Mutating a minibinder against a Rieske domain-containing protein

The target is a Rieske domain-containing protein from Catalimonadaceae, and the sequence used may be just one domain of it.

Target sequence: MKHIRLIMFASFSLKSKGLLSTLFLVSASFLLESCESDALYDPIPYVLVDETINLNNQEYLPLQRDGGYVEIIGGWKGILIYRENANTYRAFEKASPHRTDEVCAEIFVDPSGFFIKEGCDNSVYDFQGNPAGGVSQIPLRQYATQLDGRFLHIFNLN

Starting minibinder, 65 residues: NAGRPPTPEELLALGRFAASVWKQALHKGIRDVEEIQEIARKILVDSVYSDEEIDRAVEEIARAQ

The target's site consists mostly of loops, with a few strand residues. It offers aromatic side chains (Y82, F114, F115, F127), charged ones (D66, E84, K117) and accessible backbone around small residues such as G67, G113 and A132. The binder meets it with its first two helices and the loop after helix 2. All structures and outcomes here are computed predictions, not measurements.

Each variant is made from the best design so far, called the reference, and compared with it. Mutated positions always belong to the binder.

We begin with H to R at position 27 and I to S at position 39. H27, in helix 1, rests against target D66 and G67, while I39, in helix 2, touches target F114. Relative to the reference, this variant is predicted to bind far worse. It has no reliable placement, but a small polar serine plausibly covers the F114 ring poorly.

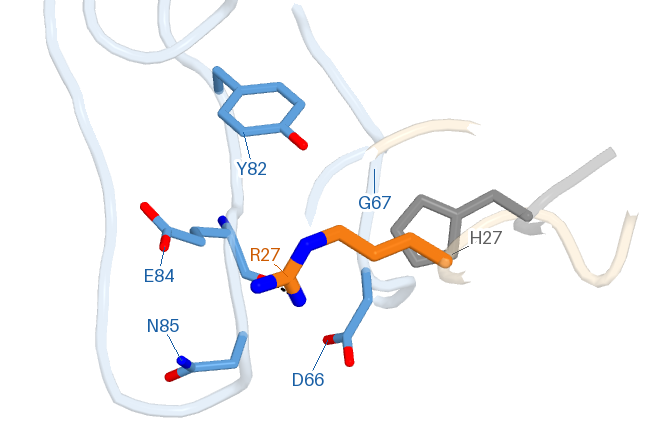
H to R at position 27, with the old side chain in gray, the new one in orange, and target residues including D66, G67 and E84 in blue. Each close-up shows one of several predicted models, with close polar atoms joined by dashes; some don't hold up in repeat predictions, and the text doesn't count them.

Next come A to R at position 25 and V to R at position 48. A25, in helix 1, lies against target F114, and the loop residue V48 grazes target D121. As a result of these mutations, predicted affinity decreases. The binding geometry is uncertain, though arginine may be too large for the space beside F114.

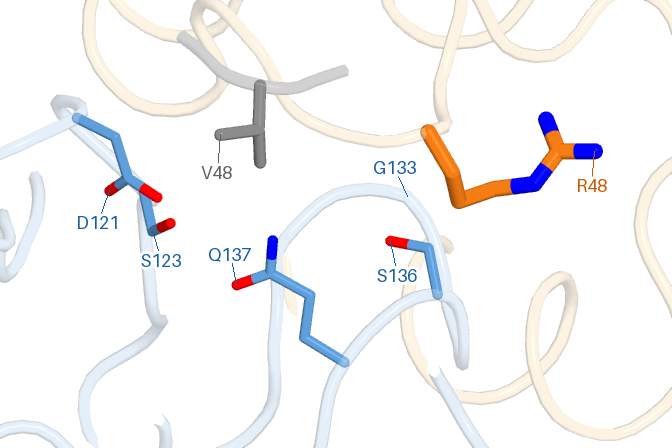
V to R at position 48, overlaid on the reference pose near target D121, S123 and G133.

Now take R to H at position 16 and F to I at position 17, both in helix 1. R16 only brushes target D126 and N130, whereas F17 contacts target F115 and A132. The modelled complex is less tight than the reference, and its arrangement is unclear. Losing the aromatic pairing with F115 is one possible cause.

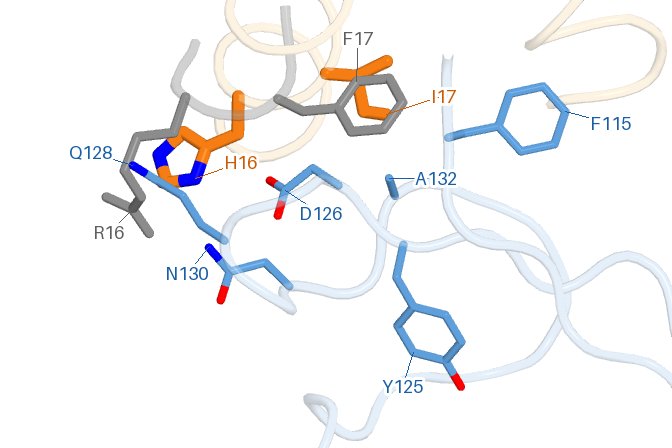
R to H at position 16 and F to I at position 17, with target F115, D126, N130 and A132.

The fourth variant combines H to N at position 27 with S to N at position 47. H27 touches target D66 and G67, and S47, at the end of helix 2, just reaches target N122. This variant is predicted to bind better and becomes the reference. The binder sits differently, with N27 still against D66 and G67 and N47 now on target F115. Asparagine's longer reach at 47 may help, but the two mutations cannot be separated.

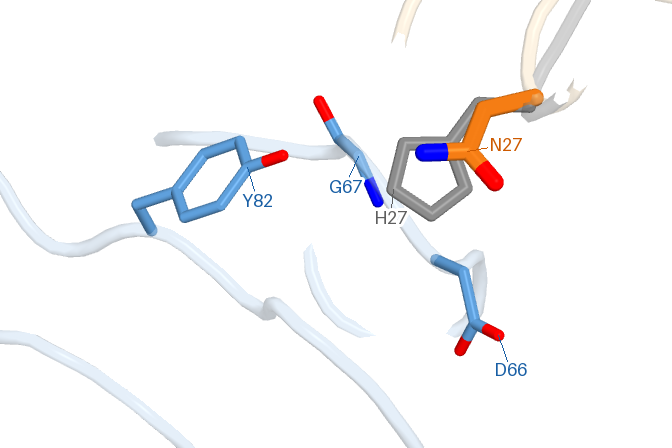
H to N at position 27 near target D66, G67 and Y82, with the old binder overlaid on the new pose.

Consider Q to N at position 24 with I to Y at position 61. Q24, in helix 1, hydrogen bonds to target Y82 and the backbone of G67 and G113, and lies against F114 and F127. I61, in helix 3, touches target T22 and L23. Predicted affinity decreases sharply, and no dependable pose emerges. Asparagine keeps the amide but is one methylene shorter, so it may not reach the same partners.

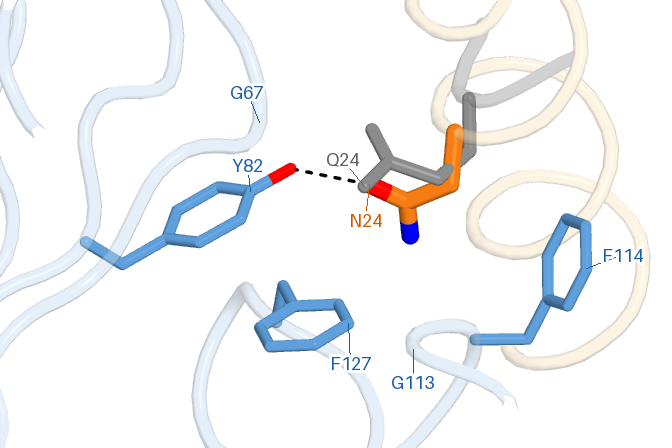
Q to N at position 24, with target G67, Y82, G113, F114 and F127.

The next pair is A to G at position 18 and I to Q at position 43. A18, in helix 1, contacts target F9, and I43, in helix 2, sits against target F114 and F115. The complex is predicted to be much less tight, with no trustworthy geometry. Glutamine probably suits the two rings poorly, and glycine may loosen helix 1.

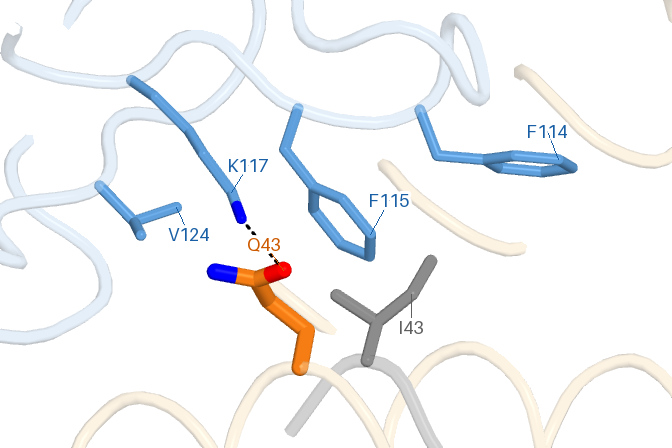
I to Q at position 43, with target F114, F115, K117 and V124.

The seventh variant carries V to D at position 48 and A to G at position 57. In the reference, V48 touches target G133, while A57, in helix 3, makes no lasting target contact. This variant is expected to bind far better, so both mutations are carried forward. Neither new residue steadily touches the target, yet the pose changes. The contacts do not explain the gain, which may come indirectly from how the loop and helices settle.

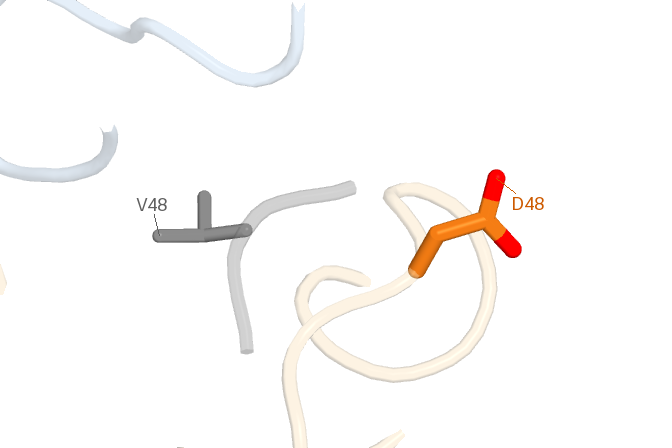
V to D at position 48, with the old binder overlaid on the new pose and no target residue close enough to draw.

Now come G to A at position 15 and Y to F at position 49. G15, in helix 1, has no steady target partner. The loop residue Y49 lies along target N122, G133 and G134 and hydrogen bonds to the backbone of N122 and G134. Predicted affinity roughly holds, and the reference stays. F49 keeps the packing without the hydrogen bonds, suggesting that the ring matters more than the hydroxyl.

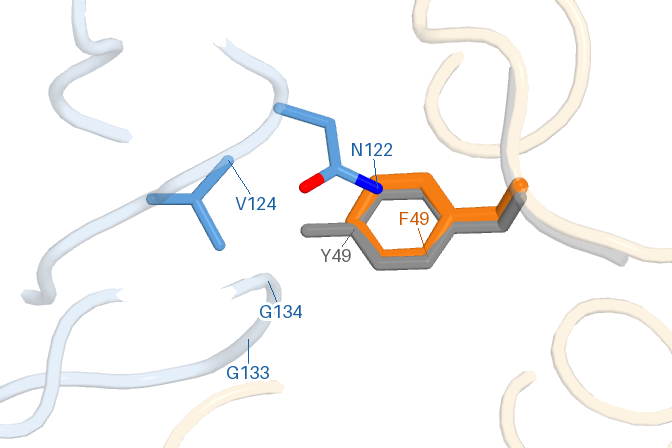
Y to F at position 49, with target N122, V124, G133 and G134.

Y to F at position 49 is then paired with E to A at position 60. Y49 starts with the same partners, and E60, in helix 3, has no regular target contact. The modelled complex is about as tight as the reference, which is retained. F49 again preserves the packing, further evidence that the hydroxyl is dispensable.

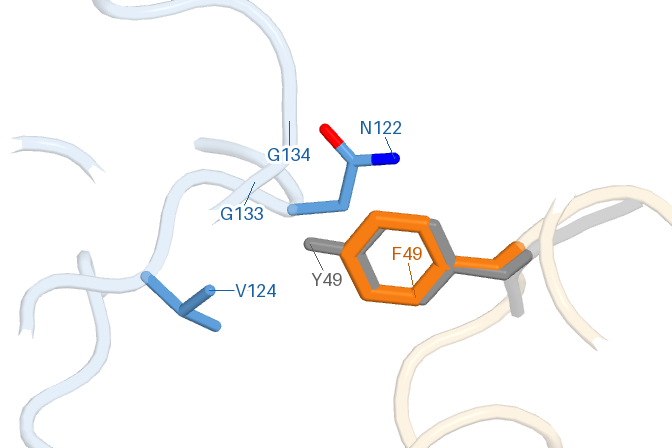
Y to F at position 49 in this pairing, beside target N122, V124, G133 and G134.

The tenth variant has Q to M at position 24 and N to Q at position 27. Q24 now hydrogen bonds to target Y82 and the G113 backbone while touching F114 and F127, and N27 meets target D66. Relative to the reference, this variant is predicted to bind far worse. It cannot be placed with confidence, but methionine's inability to replace the amide's hydrogen bonds is a likely factor.

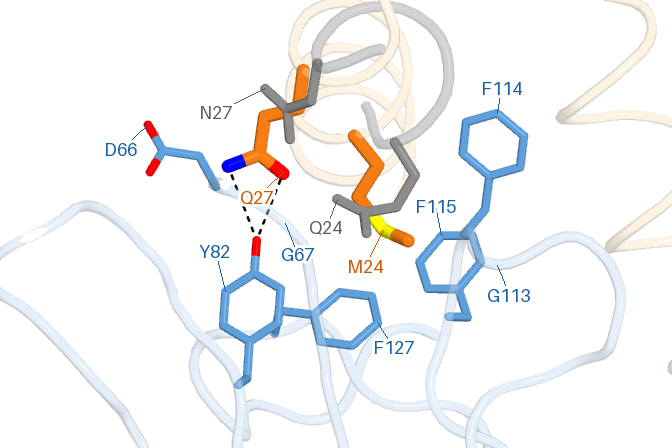
Q to M at position 24 and N to Q at position 27, with target D66, Y82, G113, F114 and F127.

Next are F to V at position 17 and V to L at position 21, one turn apart on helix 1. F17 contacts target F115, and V21 contacts both F114 and F115. With these mutations, expected affinity decreases greatly, and the pose is unresolved. Both replacements are hydrophobic, so size and shape seem to matter as well.

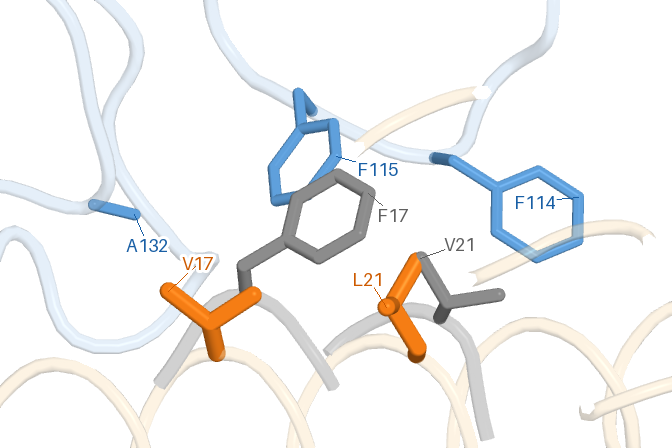
F to V at position 17 and V to L at position 21, with target F114, F115 and A132.

Take A to V at position 13 with Y to L at position 49. A13, in helix 1, touches target A132, and Y49 lies along target N122, G133 and G134. The computed complex is far less tight than the reference. V13 still touches A132, but L49 makes no steady contact. Binder R16 also loses target A132, and binder Q24 loses its bond to the target G113 backbone. Leucine may be a poor substitute for a flat ring, or valine may displace helix 1.

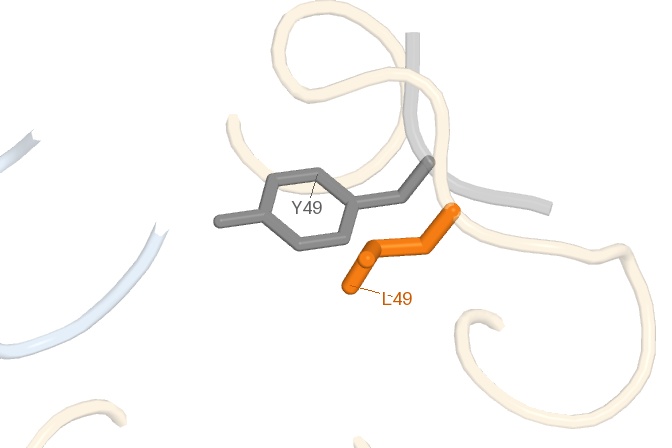
Y to L at position 49, with the old binder overlaid on the new pose and no target residue near enough to show.

A to V at position 13 returns, now with N to S at position 27. The old residues touch target A132 and D66, respectively. This variant is expected to bind far worse than the reference. V13 keeps its contact, while S27 has no steady partner. Serine may be too short, and valine's presence in both variants suggests crowding at A132, although neither isolates it.

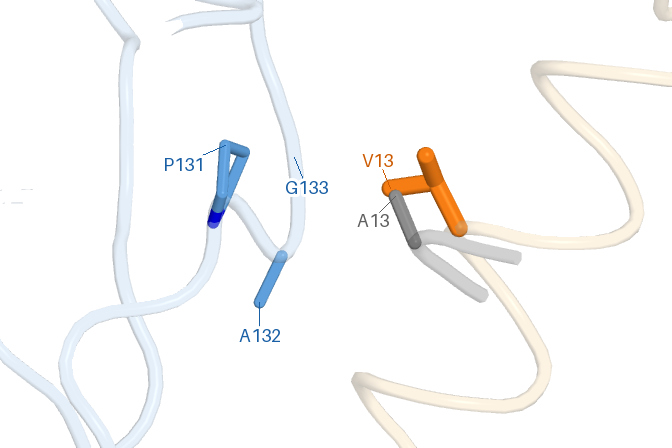
A to V at position 13, with target P131, A132 and G133.

Now consider A to T at position 25 and K to M at position 28. Both old residues sit in helix 1 against target F114. Predicted affinity decreases steeply, leaving no credible pose to inspect. Threonine, like arginine earlier, may be too bulky at 25, though losing the lysine could also matter.

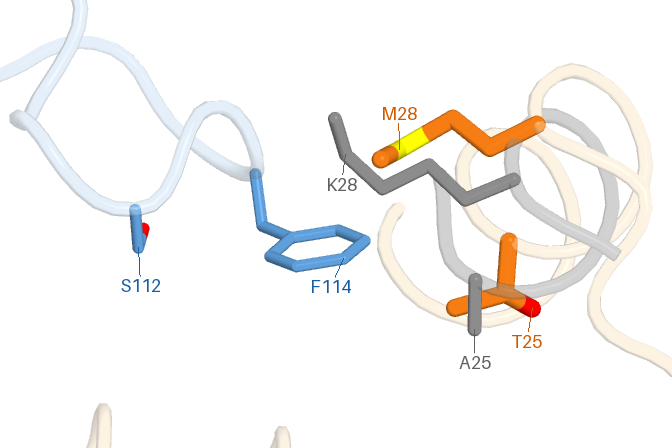
A to T at position 25 and K to M at position 28, with target S112 and F114.

Another variant joins E to P at position 9 with Q to N at position 24. E9, early in helix 1, touches target Q137, and Q24 bonds to target Y82 and the G113 backbone. The complex is expected to be far less tight than the reference, and its geometry is uncertain. Proline may disturb the helix, but the shortened amide is again a suspect.

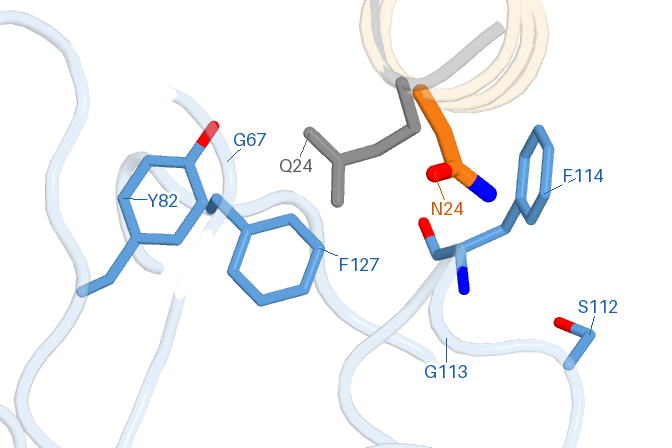
Q to N at position 24, overlaid on the reference pose near target Y82, G113, F114 and F127.

Now take W to Y at position 22, in helix 1, and A to F at position 40, in helix 2. Neither old residue steadily touches the target in the reference. This variant is predicted to bind better and becomes the reference. Y22 and F40 also lack steady target contacts, but helix 1 changes its interactions. Binder S20 gains a hydrogen bond to the target F127 backbone, binder Q24 reaches target G67, and binder K28 reaches target G113. Meanwhile, binder A13 leaves target A132, and binder R16 loses target N130 and its bond to the P131 backbone. Repacking within the binder may have adjusted how the helix is presented.

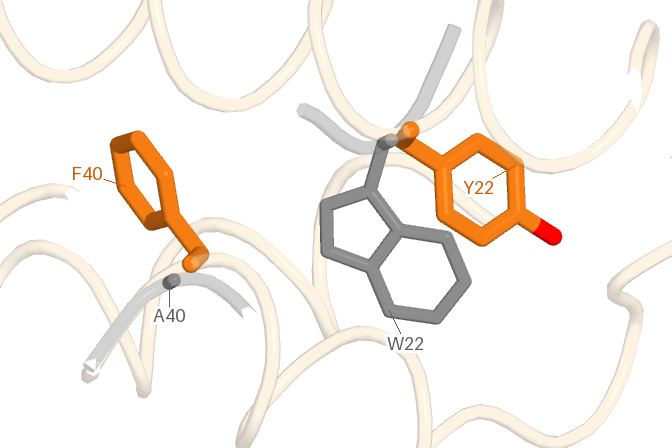
W to Y at position 22 and A to F at position 40, with no target residue close enough to draw.

This variant is the overall best and is predicted to bind far better than the start. Its retained changes are Y22, N27, F40, N47, D48 and G57.

Final sequence: NAGRPPTPEELLALGRFAASVYKQALNKGIRDVEEIQEIFRKILVDNDYSDEEIDRGVEEIARAQ

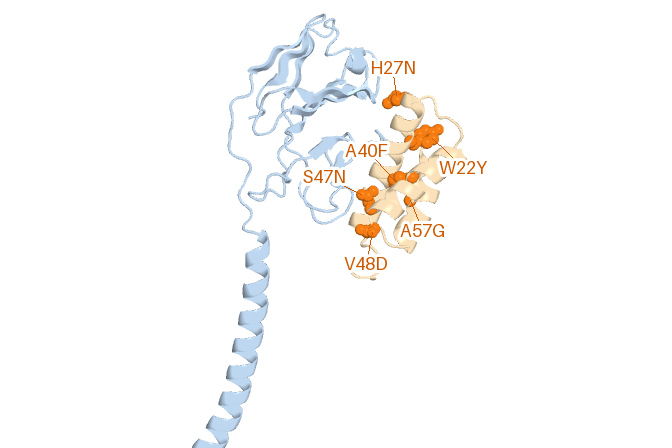
The whole final complex, with the target in pale blue, the binder in pale orange and side chains that differ from the start as orange spheres.

What does this target want? The predictions favor a closely fitted, mostly nonpolar surface around target F114 and F115, supplied by binder F17, V21, A25, I39 and I43 and bordered by K28 and N47. They favor glutamine at binder position 24, long enough to hydrogen bond to target Y82 and the backbone of G67 and G113. They also favor asparagine at 27, beside target D66 and G67, and an aromatic ring at 49, against the target loop around G133.

Because mutations come in pairs, each preference is an inference. With that caution, the predictions argue against polar residues at 39 and 43, larger residues at 13 and 25, reshaping 17 and 21 together, and shortening or removing the amide at 24. They also reward attention to positions such as 22, 40, 48 and 57, which may influence how the binder sits without steadily touching the target.